# Side-chain replacements in a nanobody against a Chryseobacterium lipocalin-like protein

The site on this lipocalin-like domain-containing protein from Chryseobacterium posed a mixed chemical problem. Its strands presented aliphatic side chains and tyrosines beside several lysines, while a neighbouring loop offered an aspartate and backbone polar groups. A binder had to cover the nonpolar surface while accommodating those charges.

Target sequence: MKKIIIASAISILSLSTLSSCSSSDDTPIEQNKFEDSQYIKSQMIGHWEFWGHKSPGYWVYNGDVDKSTFDFDNDSNYQSKNAMGQIQKGTYIIIGATKTDNPVLYLSYKEGDKTKMRTIYLKELDGNKAVIYESGFDVRYDKK

Starting nanobody: EVQLVESGGGLVQAGGSLRLSCVASGIGSLSKLNAWYRQPPGNERDWVATIYSSIKLYADSVKGRFTVSRDNAKNTLYLQMNSLEPEDTATYYCWDIRRQIWGQGTLVTVSS

Structure prediction before any mutation:
């Protein structure tokens, strides 16, 4: 599972023109698509199912027992379902990465007449896999 | 390491105003995603307001009375509180969302 690395780490894009200079070596800004909140949103839209959590040194699958989900739509609405099957609905904002900080999914929902906030750190996003942290430990969701 | 220091709390009559400040000290600037929370006596912390870039979000109980703002040059987060009510009595905390750090809090007491 790859992390969303916010370090100044740079992927050298391989272009066939490396012989002329480092111009084929795209800047970190282009490779830091995760600074672009609209790019992250485009990747997050859809249905996500819990896969498991991180233990020291390895990942533990638990998707047969924990049926938690997230759904994100293009109108900035989300729905989550926890392991107990309880549904939570609200809205979300995506805050892109910085050089030092992972992206954040910032969720809001109503509990009675109060607005509650959830902060979810997006640690990895790789195709149909996401690693997030909200509390406790890192968890993996897969897009279905 | 970055520390957040709130100030501007105090005793105020109902209907009055206060402006709270939160200054980030140490290395680095206040991040762009900041929030104010408050903890009434004997209760949990409740969300009050969030600022991200030009976006400002408010709890229903403070909409129209409170304004969050940020002065990047001074590395300072503000909460302007107008039309204060006794139910606004709480310790107010600033929260740097990205760094996951709280300030020490500043007490606001609103007398009737």
């Amino acid at each position: 599972m790859k992390k969303i690395i916010i370090a100044s780490a740079i992927s050298i894009l391989s272009l066939s023109t490396l012989s002329s200079c480092s111009s084929s070596d795209d800047t970190p800004i282009e490779q830091n698509k995760f600074e672009d909140s609209q790019y992250i949103k485009s990747q997050m839209i859809g249905h996500w199912e819990f896969w498991g959590h991180k233990s020291p040194g390895y990942w533990v699958y638990n998707g047969d027992v924990d049926k938690s989900t997230f759904d994100f739509d293009n109108d900035s609405n989300y729905q989550s379902k926890n392991a107990m099957g309880q549904i939570q609905k609200g809205t979300y904002i995506i805050i892109g990465a910085t050089k030092t900080d992972n992206p954040v999914l910032y969720l809001s929902y109503k509990e009675g007449d109060k607005t509650k906030m959830r902060t979810i750190y997006l640690k990895e996003l790789d195709g149909n896999k996401a690693v997030i942290y909200e509390s406790g430990f890192d968890v993996r969701y897969d897009k279905k | 390491e970055v520390q957040l220091v709130e100030s501007g709390g105090g005793l105020v009559q109902a209907g009055g105003s206060l402006r709270l400040s939160c200054v980030a000290s140490g290395i680095g600037s206040l991040s762009k995603l900041n929030a104010w929370y408050r903890q009434p006596p004997g209760n949990e912390r409740d969300w009050v307001a969030t600022i991200y870039s030009s976006i400002k979000l408010y709890a229903d109980s403070v909409k129209g009375r409170f304004t969050v703002s940020r002065d990047n040059a001074k590395n300072t987060l503000y909460l302007q509180m107008n039309s204060l009510e006794p139910e606004d009595t709480a310790t107010y905390y600033c929260w740097d969302i990205r760094r996951q750090i709280w300030g020490q809090g500043t007490l606001v007491t609103v007398s009737s």

All structures and outcomes here came from a computational model and remain unverified by experiment. Numbering is sequential along each chain, not by antibody convention. Replacements were always in the binder, and each round was compared with the reference, the best design up to that point.

## Round 1: L57E + Q100Y

L57E + Q100Y was predicted to be very harmful. In the reference, CDR2 L57 lay against target Y106, and CDR3 Q100 hydrogen-bonded to target Y121. The variant could not be placed reliably, so its contacts explained nothing.

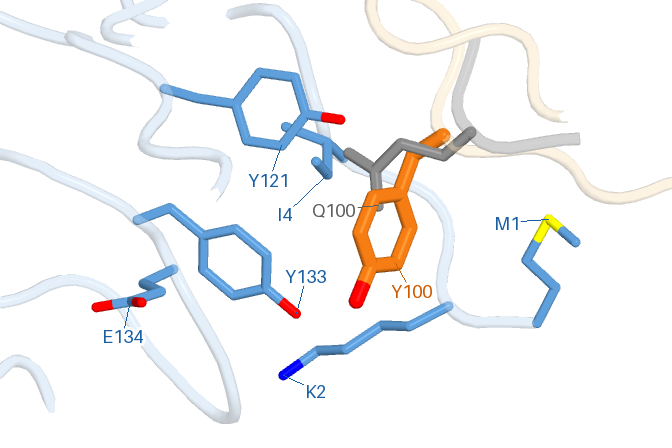
Q100Y near target Y121, Y133 and E134, with the old side chain gray, the new one orange and target residues blue. Dashes in these pictures mark polar contacts in a single prediction; only those that persist from model to model count as bonds in the text.

## Round 2: Q100N

Shortening the amide with Q100N was predicted to be harmful. Asparagine still rested against target Y121 but no longer hydrogen-bonded to it, perhaps for lack of reach.

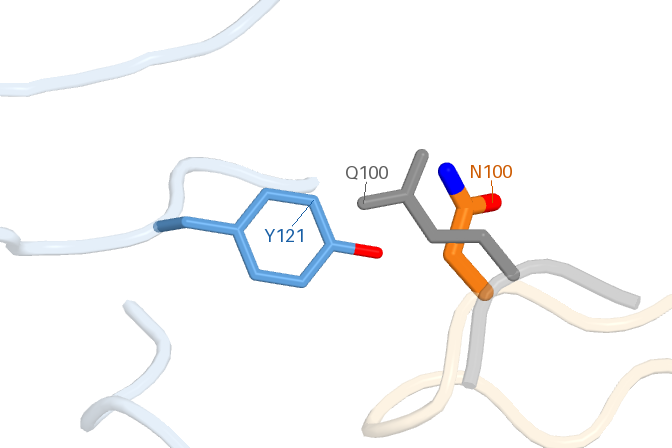
Q100N beside target Y121.

## Round 3: Q100I

Q100I was predicted to be harmless, though no improvement. Isoleucine made no lasting target contact, so the missing hydrogen bond alone could not account for asparagine's result. The reference kept Q100.

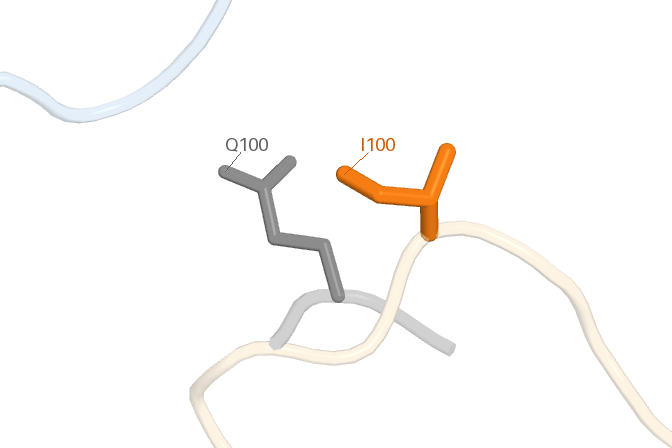
Q100I, with the old binder overlaid on the new pose and no target residue close enough to draw.

## Round 4: Y52F + Q100Y

Together, Y52F + Q100Y were predicted to be harmful. CDR2 F52 preserved the contact with target I95, while Y100 left target Y121 for Y133 and the E134 backbone. The pose shifted, and binder R98 lost its hydrogen bond to the target N102 backbone, a possible cost.

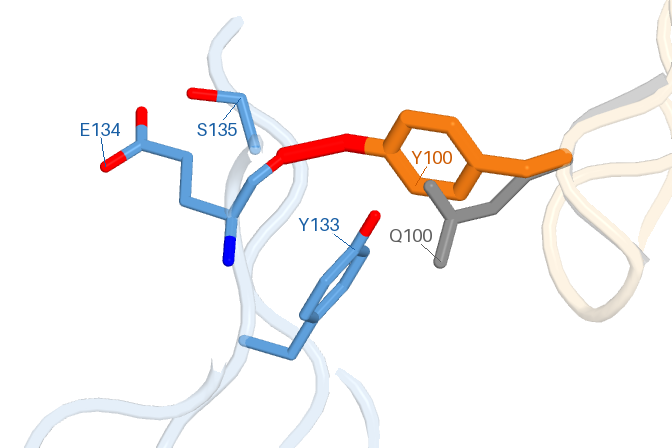
Q100Y near target Y133, E134 and S135, with the old binder overlaid on the new pose.

## Round 5: L33F + R99K

L33F + R99K was predicted to be very helpful and became the reference. In CDR1, L33 had met only target I95, whereas F33 also covered V104 and Y106. Neither residue at CDR3 position 99 engaged the target steadily. The broader nonpolar contact was a plausible cause, although the replacements were not tested separately.

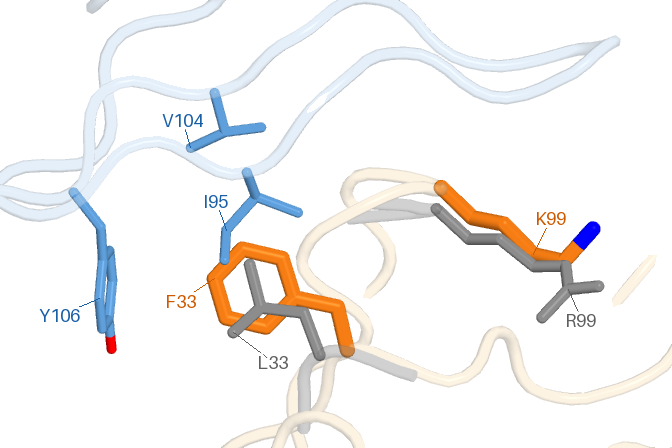
L33F + R99K, with target I95, V104 and Y106.

## Round 6: F33L + I55L

The pair F33L + I55L was predicted to be harmful. Leucine at 33 retained target I95 and V104 but lost Y106, consistent with the larger ring fitting better. CDR2 L55 grazed target I93, where I55 had made no stable contact. Binder R98 also lost a salt bridge to target D101.

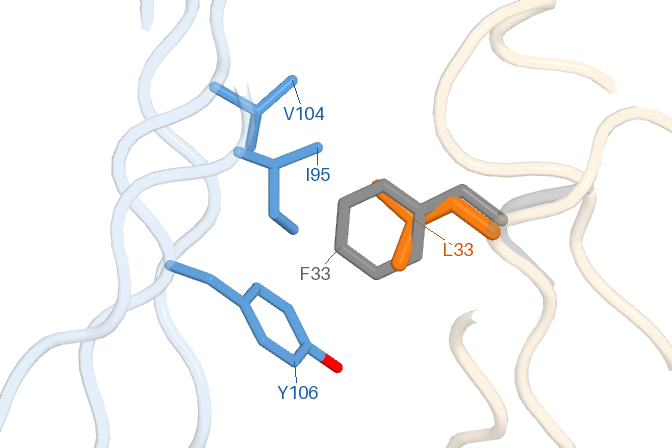
F33L among target I95, V104 and Y106.

## Round 7: Q100R

Q100R was predicted to be helpful and was carried forward. In the reference, glutamine lay against target Y121 alone; arginine reached Y133 as well. Its long chain and flat, cationic tip probably suited these aromatic rings.

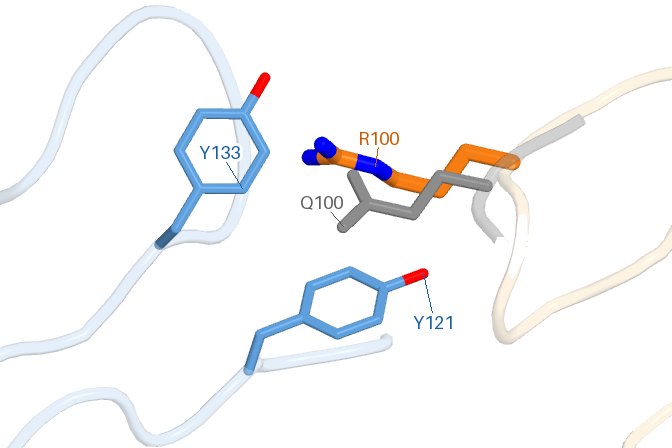
Q100R with target Y121 and Y133.

## Round 8: F33Y

Adding a hydroxyl through F33Y was predicted to be very harmful. Tyrosine kept target I95 but lost V104 and Y106, and the pose shifted. A new salt bridge from binder D46 to target K116 did not compensate. The patch apparently had no room or suitable partner for the hydroxyl.

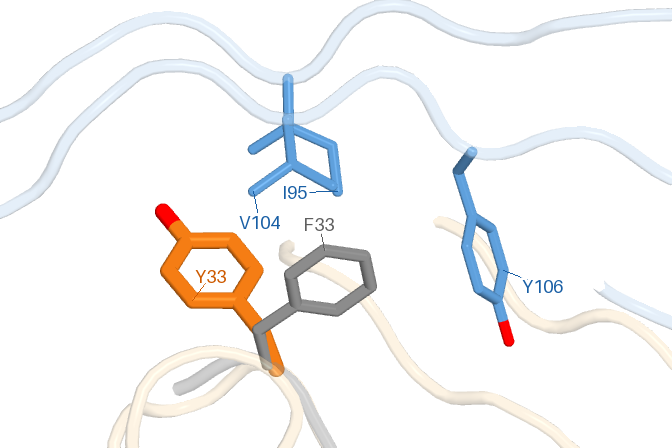
F33Y with target I95, V104 and Y106.

## Round 9: Y52D + R98Y

Y52D + R98Y was predicted to be strongly harmful. D52 still met target I95 and added a hydrogen bond to Y106, but CDR3 Y98 abandoned arginine's contacts with target G96, D101 and N102 for Y121. In the shifted pose, binder K32 paired with target D101, while F33 lost its entire nonpolar patch, probably a costly exchange.

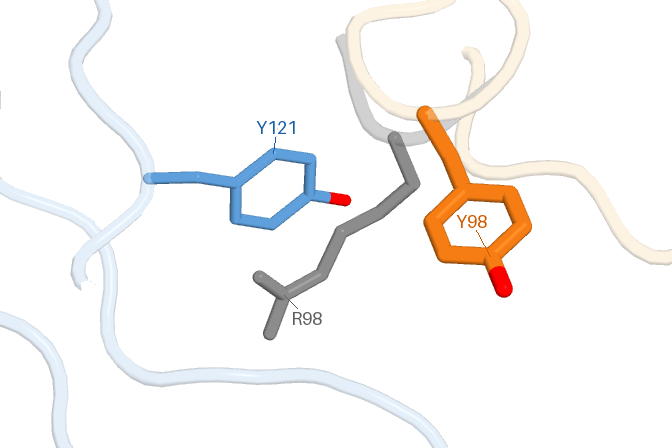
R98Y near target Y121, with the old binder overlaid on the new pose.

## Round 10: T50I + R100P

T50I + R100P was predicted to be very harmful, and no dependable pose emerged. Isoleucine lacked the hydroxyl with which CDR2 T50 had hydrogen-bonded to target Y106. Proline removed the long side chain lying against target Y121 and Y133 and may have distorted CDR3. Either could have been responsible.

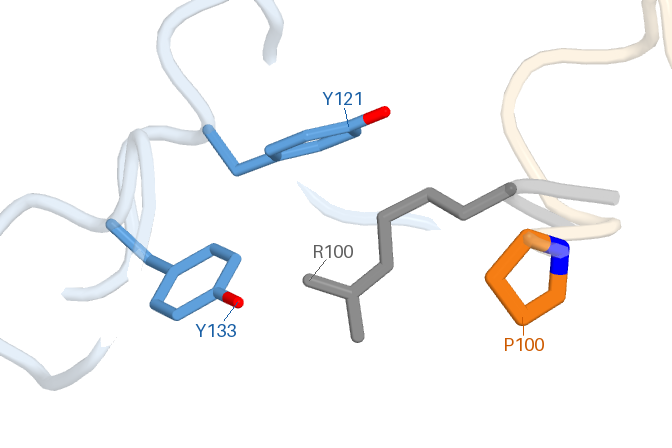
R100P near target Y121 and Y133, with the variant overlaid on the earlier design's pose.

## Round 11: L57F + R98K

Though chemically conservative, L57F + R98K was predicted to be very harmful. F57 gave up leucine's contact with target Y106 and only brushed I93. K98 kept arginine's bonds to the target loop and added contact with I95 and V104. The loss at 57 or the accompanying shift in pose may have outweighed this.

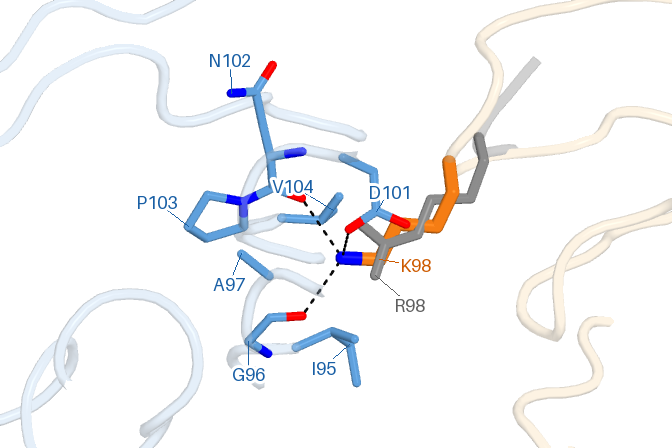
R98K among target I95, G96, D101, N102 and V104.

## Round 12: K32D + I55L

K32D + I55L was predicted to be helpful and gave a new reference. CDR1 D32 lightly touched target T98, where lysine had no steady partner. L55 skimmed target I93, whereas I55 had skimmed both I93 and I95. Binder R98 lost its salt bridge to target D101. These contacts did not explain the gain.

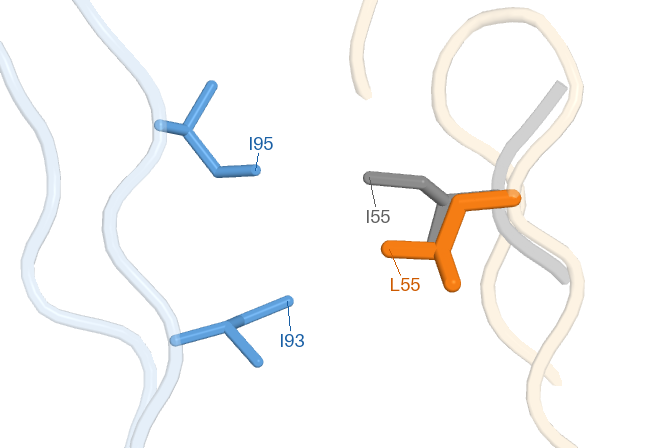
I55L near target I93 and I95.

## Round 13: T50V + Y52S

In CDR2, T50V + Y52S was predicted to be strongly harmful. Valine stayed against target Y106 but could not hydrogen-bond, and the small serine scarcely reached target I95. These losses probably outweighed new contacts from binder D46 to target K116 and binder L55 to target I93.

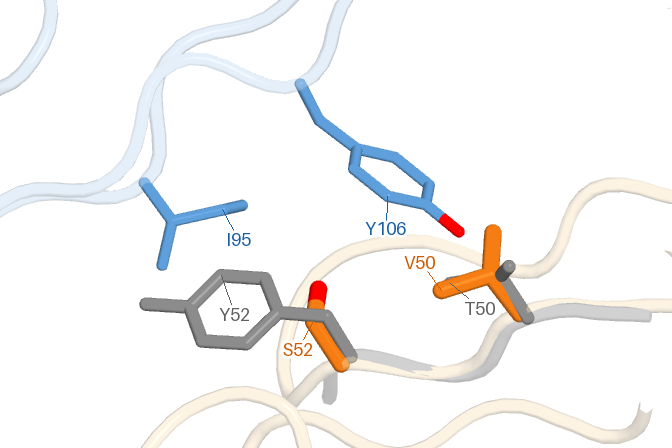
T50V + Y52S with target I95 and Y106.

## Round 14: Y52T + R98M

Y52T + R98M was also predicted to be very harmful. T52 remained against target I95. M98 lay along target I95, D101 and V104 but lacked arginine's hydrogen bonds to the G96 and N102 backbone. Their loss, or that of the ring at 52, may have mattered more than binder K99's new salt bridge to target D101.

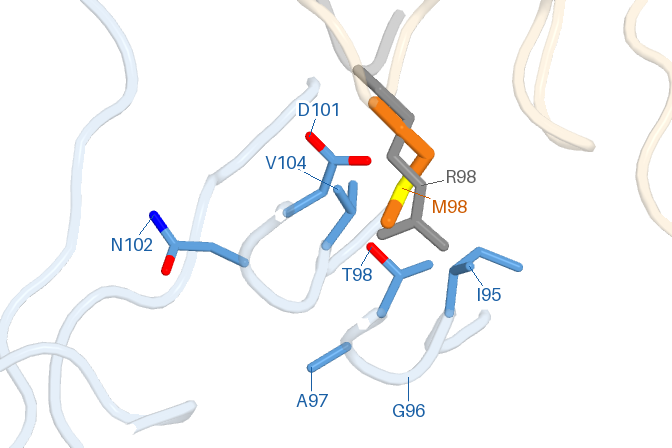
R98M among target I95, G96, D101, N102 and V104.

## Round 15: R98Q + R100F

The CDR3 pair R98Q + R100F was predicted to be very harmful. Q98 kept the hydrogen bond to target G96 and gained I95, but lost N102. F100 met target Y121 and Y133 as arginine had, and binder D46 loosened against target K114. Removing both positive charges may have hurt, but their effects were not separated.

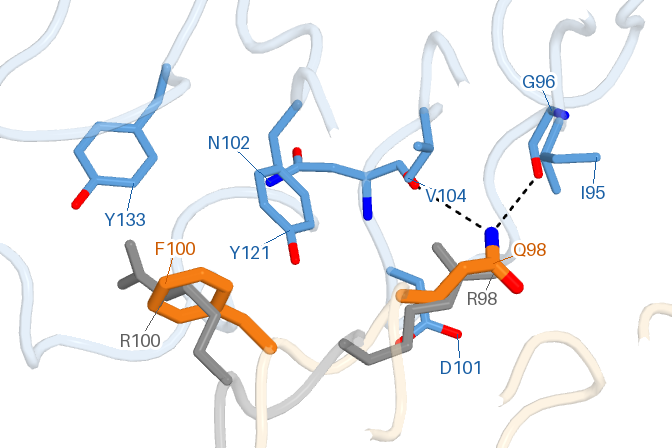
R98Q + R100F with target G96, D101, N102, Y121 and Y133.

## The resulting design

The best design came from round 12 and carried K32D + L33F + I55L + R99K + Q100R. It was predicted to be far better than the start, with a confidently modelled interface.

Final nanobody: EVQLVESGGGLVQAGGSLRLSCVASGIGSLSDFNAWYRQPPGNERDWVATIYSSLKLYADSVKGRFTVSRDNAKNTLYLQMNSLEPEDTATYYCWDIRKRIWGQGTLVTVSS

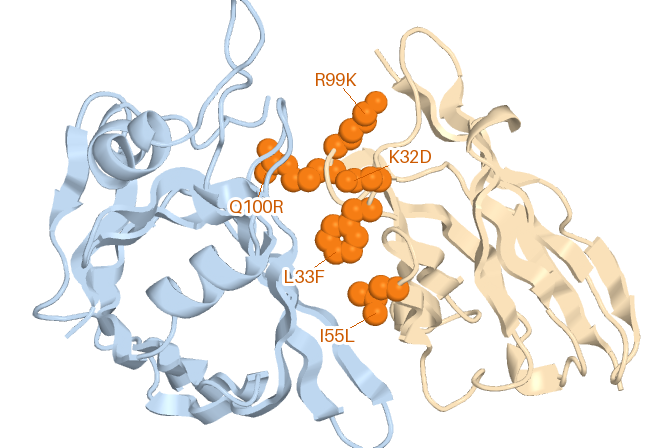
The final complex, with the target pale blue, the binder pale orange and side chains differing from the start as orange spheres.

## What the predictions favored

The predictions favored phenylalanine at binder position 33 across target I95, V104 and Y106, and arginine at 100 against target Y121 and Y133. They also favored retaining binder T50 to hydrogen-bond with target Y106, Y52 against target I95, and R98 to reach the target G96 and N102 backbone, although these positions were only changed in pairs.

Other contacts went untested. Binder I97 lay against target Y106 and hydrogen-bonded through its backbone to Y121. In the framework, W47 covered target T115 and M117, while E44, D46 and D60 paired with target K116, K114 and K110, respectively.

The clearest replacements to avoid were tyrosine at 33 and asparagine at 100. Pairs that altered 50, 52, 57 or 98 were also disfavored, even when they added nonpolar contacts or salt bridges elsewhere.